The target is an N-acetyltransferase from Actinomycetota, possibly a single domain of it: MTGPAQDAGGWLPEDFEAPARLDLSTGDHLRQIRAADIDIDYPTVMANQPRLWAIFGDVWGWPPADMTREEDLSDLERHAEEMQRNESFNYAVFDAAETTLKGCVYVDPTDRPGAAADVSWWVTEEELGGPLEEALRREVPRWLREQWPLEAPRFIGVDLSWHDWQQLPGETAL

The starting design is an 80-residue minibinder: FTRSQQRDLVKVRRQMLALIEDNPGASAEYLKKVLDEKLEEVKEYFKLKPEGQTQLKKIGEKLFEKFRKRQNELIEEHSQ

Predicted starting complex, target first:
């Protein structure tokens, strides 16, 4: 099959079905975020806004201090559309009851050479330095290696800083 | 631009480069029109604020320059 030669934008096979869920050793789990998660997502993001802005403000303009619930809902709706099309993935990190959002894991295509995808995550303030971060560092790369057709994903914030990522030559990107 | 906005702009770039690869003799006028239409779709979808619209116009100008350079390279290659 010669599909890759004709797939100008495809980082994943068209028939790939991304995992719906990853159970972590902490008892938390990843699942694809939904627009219906807005009432847990928005308060969680905004409670962590200054620290998240320090991480993502320069690269993504997110989350601005004045982000409204309606703007966050629009983002969640767009993320759901992107996931349905294998364009980009946003996995919420939940406790078992899904009453606490503890972070998000992002799996993105990349124009920057040296990787098949750009992978990153954040956790809430409460989870910093704790077992969830240890589990993500170990179990997300294993999950990607075992269940995704991505040969060499790049882990931003782990393998390299966001600043160094921005310096990579993205000549096919904007 | 947000993560999703950046991704849509990368798609526009890729679609335009594919168009140029398939049609290296396309007029500058035609390429500009197609690029402008694609960027208008991005603007409308995301309801870009005035600052974002200004940035989009600047990105469009930079992209068009790169597309013209790429087109000239392809014409040179075919003339060999």
């Amino acid at each position: 099959m010669t599909g890759p030669a004709q797939d100008a934008g495809g980082w994943l096979p068209e028939d790939f079905e991304a995992p719906a869920r990853l159970d972590l050793s902490t008892g938390d789990h990843l699942r694809q975020i939904r627009a219906a998660d807005i009432d847990i997502d928005y308060p969680t993001v905004m409670a962590n806004q200054p620290r998240l802005w320090a991480i993502f403000g320069d690269v993504w303009g997110w989350p601005p201090a004045d982000m409204t619930r309606e703007e966050d809902l629009s983002d969640l709706e767009r993320h759901a559309e992107e996931m349905q099309r294998n364009e980009s993935f946003n996995y919420a990190v939940f406790d078992a009851a899904e009453t606490t959002l503890k972070g998000c894991v992002y799996v993105d295509p990349t124009d920057r050479p040296g990787a098949a995808a750009d992978v990153s995550w954040w956790v809430t303030e409460e989870e910093l330095g704790g077992p969830l971060e240890e589990a993500l560092r170990r179990e997300v790369p294993r999950w990607l290696r075992e269940q995704w057709p991505l040969e060499a994903p790049r882990f931003i914030g782990v393998d390299l800083s966001w600043h160094d990522w921005q310096q990579l030559p993205g000549e096919t990107a904007l | 631009f947000t993560r999703s906005q950046q991704r849509d702009l990368v798609k526009v770039r890729r679609q335009m480069l594919a168009l140029i690869e398939d049609n290296p003799g396309a007029s500058a006028e035609y390429l500009k029109k197609v690029l402008d239409e694609k960027l208008e779709e991005v603007k409308e979808y995301f309801k870009l604020k005035p600052e974002g619209q200004t940035q989009l116009k600047k990105i469009g100008e930079k992209l068009f320059e790169k597309f013209r350079k790429r087109q000239n390279e392809l014409i040179e290659e075919h003339s060999q």

The site spans the target's helical residues V59, W60, R78 and E82, strand residues around Y106 and D108, neighboring loops and the C-terminal tail. On binder helix 1, R3 and R7 form salt bridges to target D108, while D8 and K11 pair with target R78 and E87, respectively. Binder L9, with I59 and L63 of helix 3, rests against target L174 in the tail. All structures are computed, and every statement about binding is a prediction from a modeled interface, not a measurement.

The first candidate, R3I, is far less likely to bind than the starting design, by the model. The original arginine lies against target W60 and Y106, pairs with D108, and hydrogen bonds to S88 and the F89 backbone. Isoleucine yields no reliable placement of the binder, plausibly because it lacks the reach and polar groups for this network.

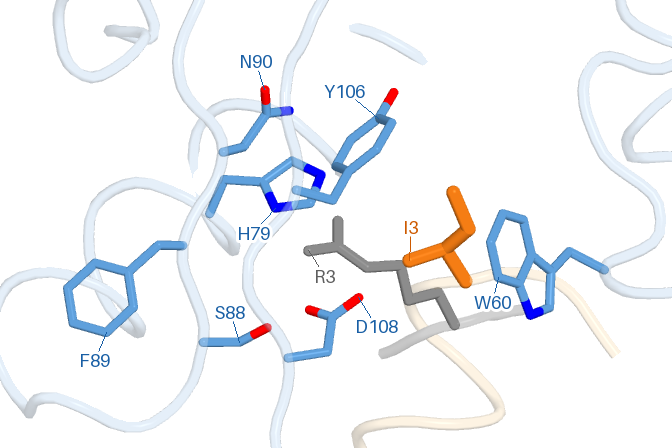
R3I is shown near target W60, Y106 and D108, with the old side chain gray, the new one orange and target residues blue. Here and below, any dashes link polar atoms that lie close in one sampled model; some don't hold up in repeat predictions, and the text doesn't count them.

V10L, on helix 1, leaves the predicted likelihood of binding about the same. Valine only grazes target D111, whereas leucine settles against the P109, T110 and D111 loop. The binder also shifts, and its S4 and R7 lose their polar links to target E82, which may cancel the gain. The mutation is not kept.

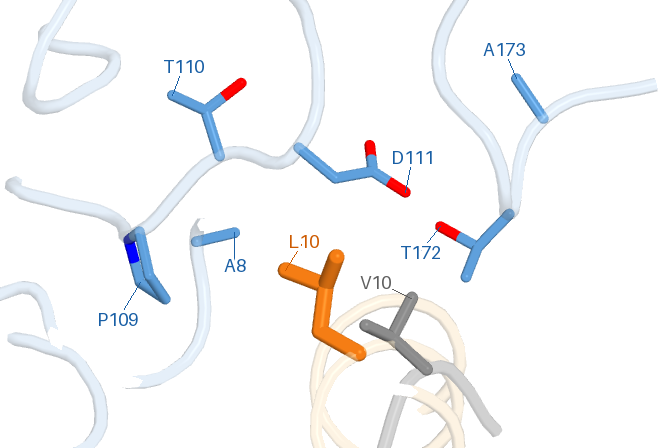
V10L is shown beside target P109, T110 and D111.

With L9A+V10A, the model makes binding less likely. Binder position 9 loses its contact with target L174, and A10 only brushes target D111 and T172 as the binder shifts. Reduced nonpolar packing is a reasonable explanation, although the effects of the two mutations cannot be separated.

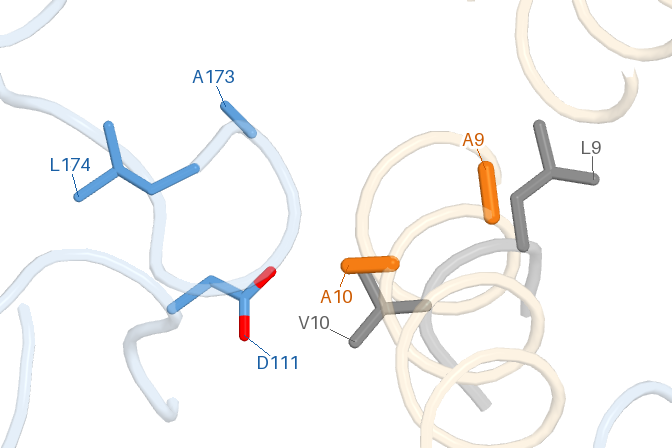
L9A+V10A is shown with target D111, A173 and L174.

R3Y is predicted to be much less likely to bind. The arginine's contacts give way to a complex too uncertain to interpret. An aromatic ring might seem suited to target W60 and Y106, but it cannot replace the salt bridge to D108, suggesting that bulk alone is insufficient.

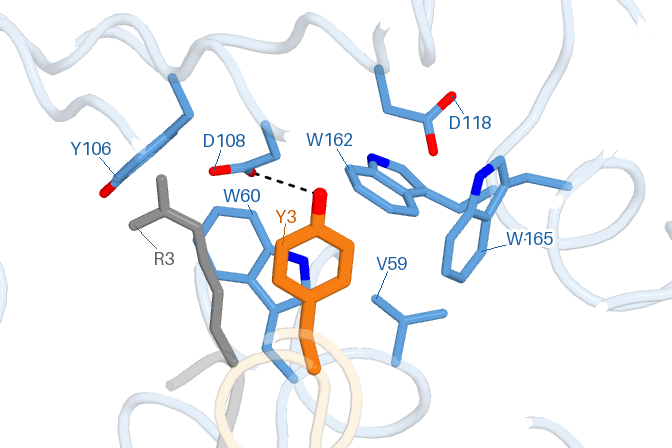
R3Y is shown among target V59, W60, Y106 and D108.

R7K, on helix 1, is more likely to bind, by the model, and becomes the best design so far. Lysine keeps the salt bridge to target E82 and the hydrogen bond to S88, but gives up D108 and P109. The binder repositions, bringing its L9 against target T172 and its V10 against target P109 and D111. The smaller charged group may permit this closer packing.

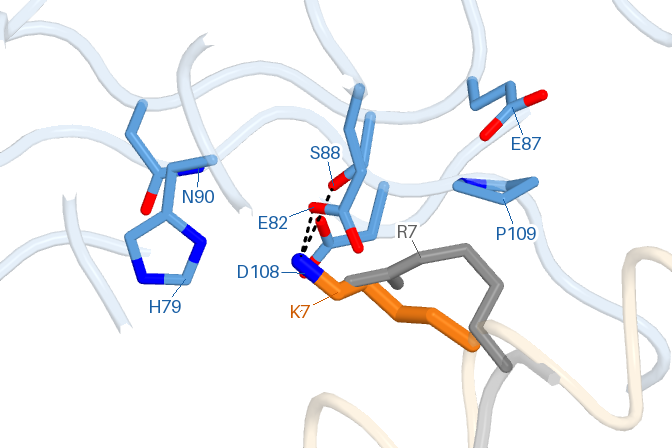
R7K is shown with target E82, S88, D108 and P109.

On the R7K background, R3A makes predicted binding far less likely. Here arginine contacts target W60 and Y106, hydrogen bonds to S88 and N90, and pairs with D108. Alanine, like isoleucine and tyrosine, gives no dependable complex, which points to a need for arginine's combination of length, charge and hydrogen bonding.

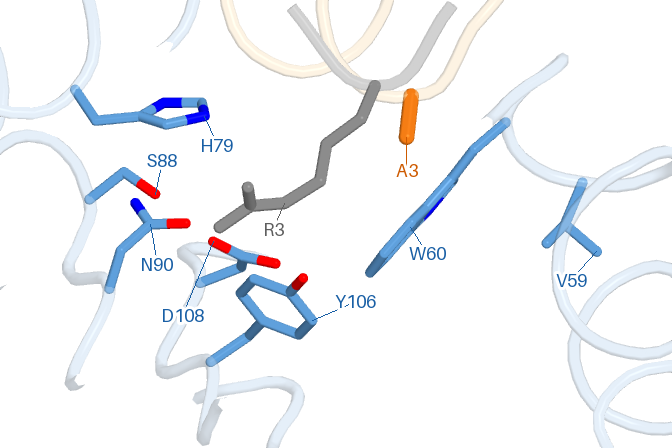
R3A is overlaid on the earlier design's pose, near target W60, N90, Y106 and D108.

The model rates R13K, on helix 1, as less likely to bind. Lysine preserves the salt bridge to target E171 but trades contact with T172 for D111. New interactions elsewhere, including one between binder R14 and the target T110 backbone, do not compensate. Arginine's broad guanidinium group may fit the tail better.

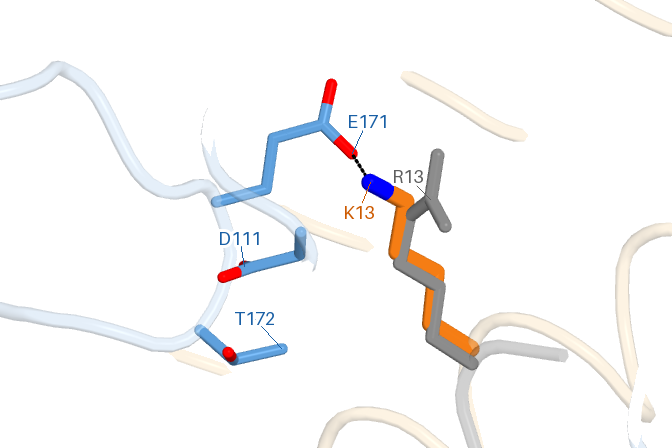
R13K is shown beside target D111, E171 and T172.

For V10K, modeled binding is far less likely. Valine sits against target P109 and D111, while lysine leaves P109 and touches D111 and T172 without forming a salt bridge. The binder moves, and its R14 loses target W11. Despite the nearby aspartate, this spot appears to prefer a nonpolar side chain.

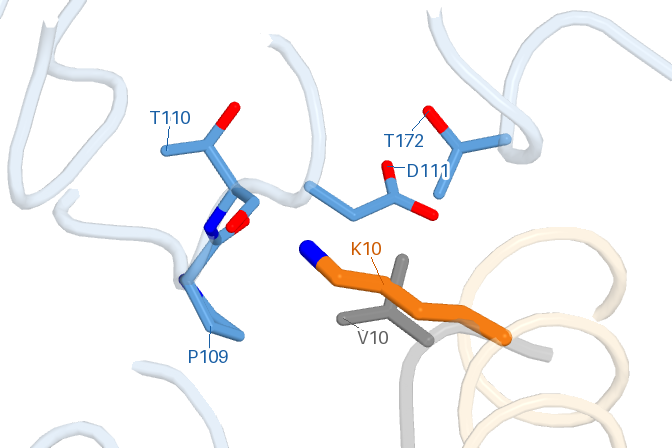
V10K is shown with target P109, D111 and T172.

S4D+Q55K raises the predicted likelihood of binding and joins R7K in the best design so far. On helix 1, serine simply rests against target R78. Aspartate adds a salt bridge and a backbone hydrogen bond with that residue, plus a hydrogen bond to target H79, though it lies near the like charges of D75 and E82. On helix 3, position 55 touches target L174 both before and after. The contacts suggest a role for the aspartate, but neither mutation is tested alone.

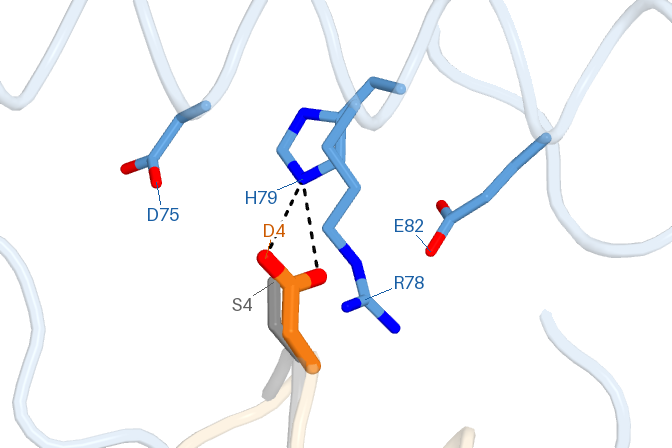
S4D is shown among target D75, R78, H79 and E82.

L9K+K66L is far less likely to bind, according to the model. Binder position 9 exchanges packing on target T172 for a salt bridge to E171, while position 66, on helix 3, loses its contact with that glutamate. Binder K62 also loses its hydrogen bonds to the target backbone at G170 and A173. The pair seems to loosen the hold on the tail, and either mutation could be responsible.

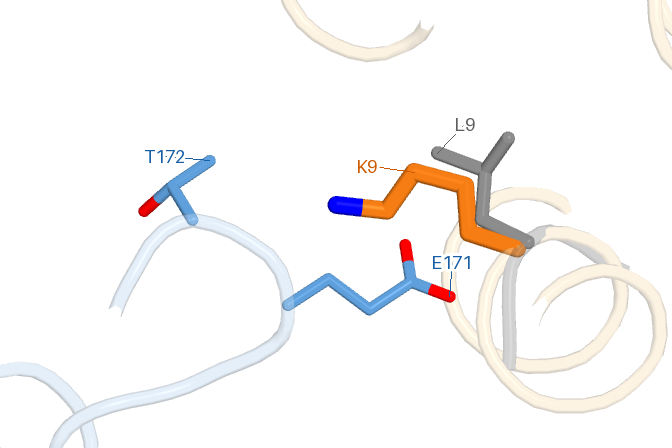
L9K is shown beside target E171 and T172.

I59F, on helix 3, sharply lowers the modeled likelihood of binding. Isoleucine lies against target T172 and L174, whereas phenylalanine meets E171 and T172. Binder R13 loses target T172, and binder K62 loses its hydrogen bond to target G170. The larger ring probably displaces the tail from its neighboring contacts.

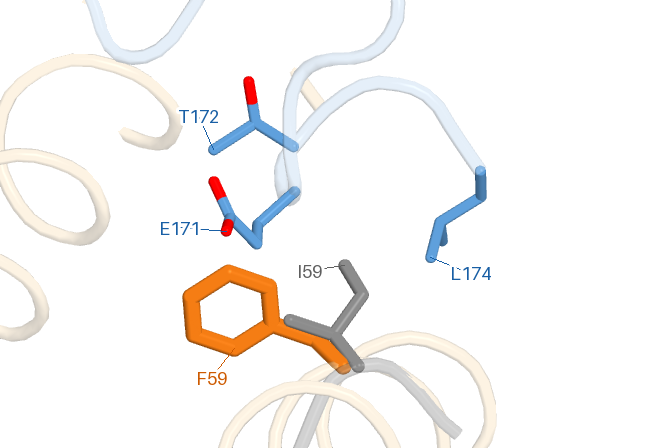
I59F is shown with target E171, T172 and L174.

D22A is about as likely to bind as the best design so far, by the model, and is not carried forward. Neither side chain at this helix 1 position makes a persistent contact with the target, consistent with a location outside the interface.

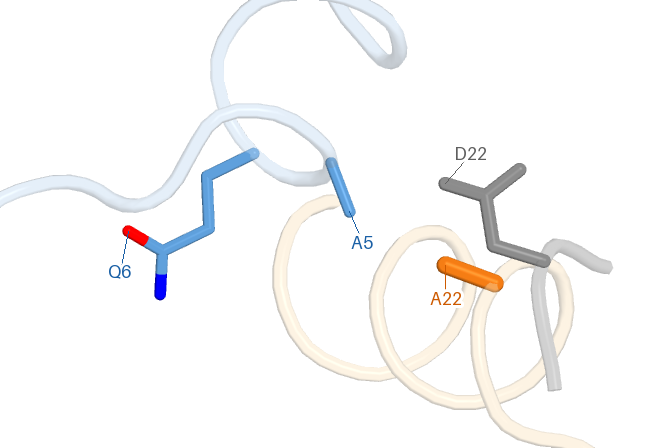
D22A is shown with target A5 and Q6.

Binding becomes much less likely, in the prediction, with V10S. Serine hydrogen bonds to target D111 but gives up valine's packing against P109 and D111, and binder R13 loses its salt bridge to target E171. As with lysine, a polar group seems a poor substitute for nonpolar surface here.

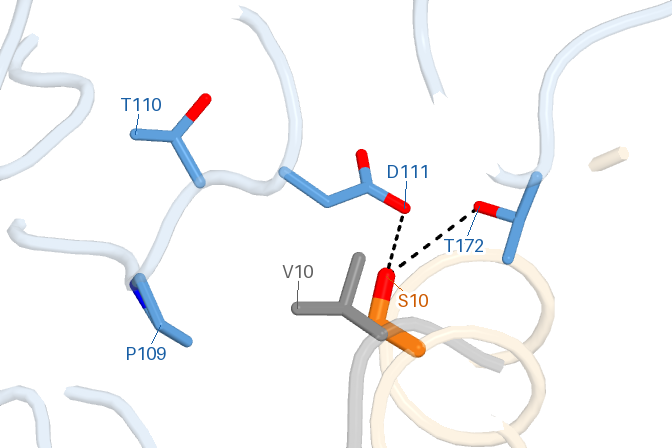
V10S is shown beside target P109, T110 and D111.

F46L, on helix 2, is far less likely to bind, by the model. Phenylalanine only skims target R78, and leucine makes no lasting contact. This small difference does not explain so large an effect.

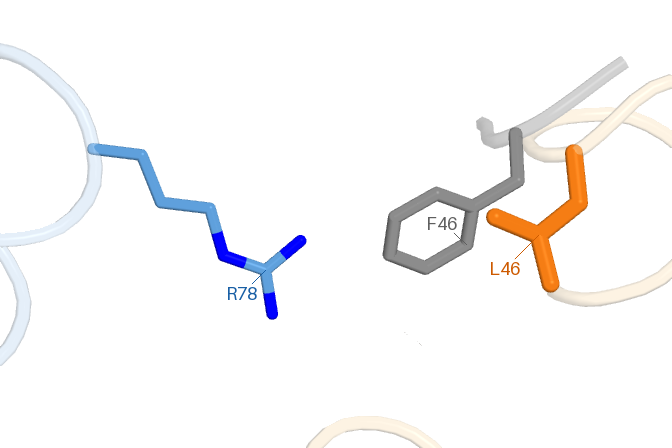
F46L is shown near target R78.

K66R produces no appreciable change in the predicted likelihood of binding, so lysine stays. Both residues lie against target E171, and arginine adds a salt bridge to it. The ion pair may contribute little because it competes with water.

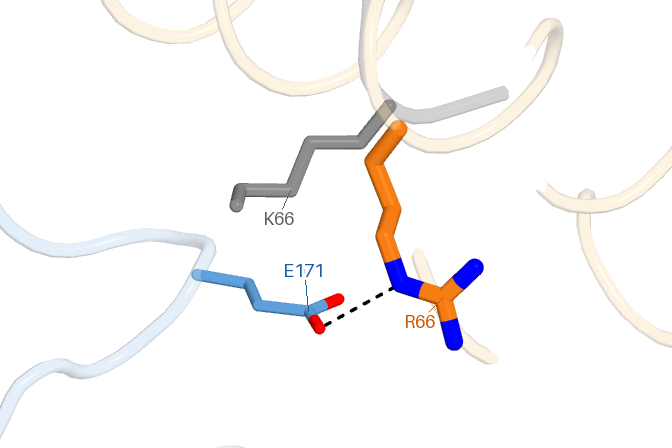
K66R is shown beside target E171.

With V10I, the design is more likely to bind, by the model, and the mutation is kept. Isoleucine retains target P109 and D111 and adds T110. Binder K11, K58 and K66 gain interactions with target E87, L174 and E171, respectively, while binder R13 loses its salt bridge to E171 and binder L63 its contact there. Isoleucine may succeed by enlarging the nonpolar surface while keeping valine's β-branching. Leucine reaches the same loop without benefit, although on a different background.

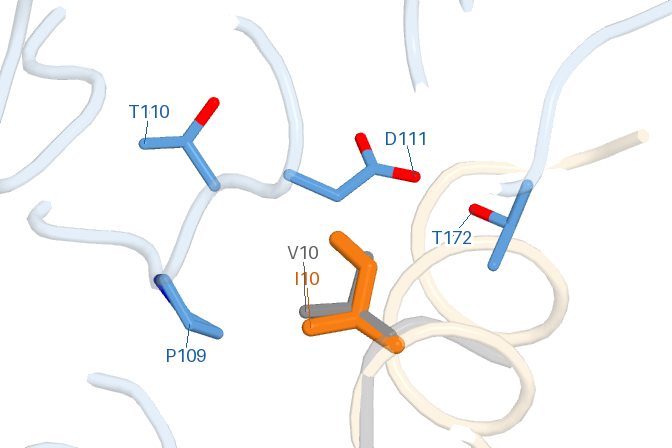
V10I is shown with target P109, T110, D111 and T172.

The best design overall carries S4D+R7K+V10I+Q55K and is predicted to be far more likely to bind than the start: FTRDQQKDLIKVRRQMLALIEDNPGASAEYLKKVLDEKLEEVKEYFKLKPEGQTKLKKIGEKLFEKFRKRQNELIEEHSQ

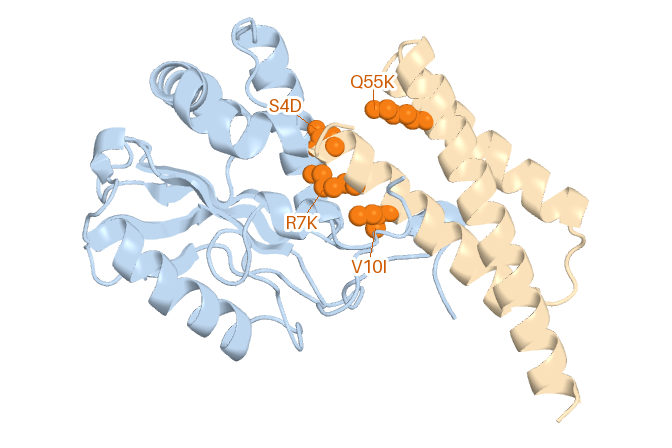
The final complex is shown with the target pale blue, the binder pale orange and the side chains that differ from the start as orange spheres.

The predictions favor a binder anchored through helix 1. Position 3 calls for arginine, reaching along target W60 and Y106 to S88, N90 and D108. Lysine is preferred over arginine at position 7, facing target E82 and S88. Position 10 suits a branched nonpolar residue against the target's P109 to D111 loop, with isoleucine the best of those tried. Aspartates at binder positions 4 and 8 complement target R78, although the support for D4 comes only in combination with K55.

The predictions also favor preserving the hold on the target's G170 to L174 tail, through aliphatic residues at binder positions 9, 59 and 63, arginine at 13, lysine at 62 and a basic residue at 66. Binder F46 is best retained, for reasons the contacts leave unclear. The changes to avoid are replacing R3, placing a polar or charged residue at position 10, putting a bulky ring at 59, and sacrificing existing packing for a single new salt bridge or hydrogen bond.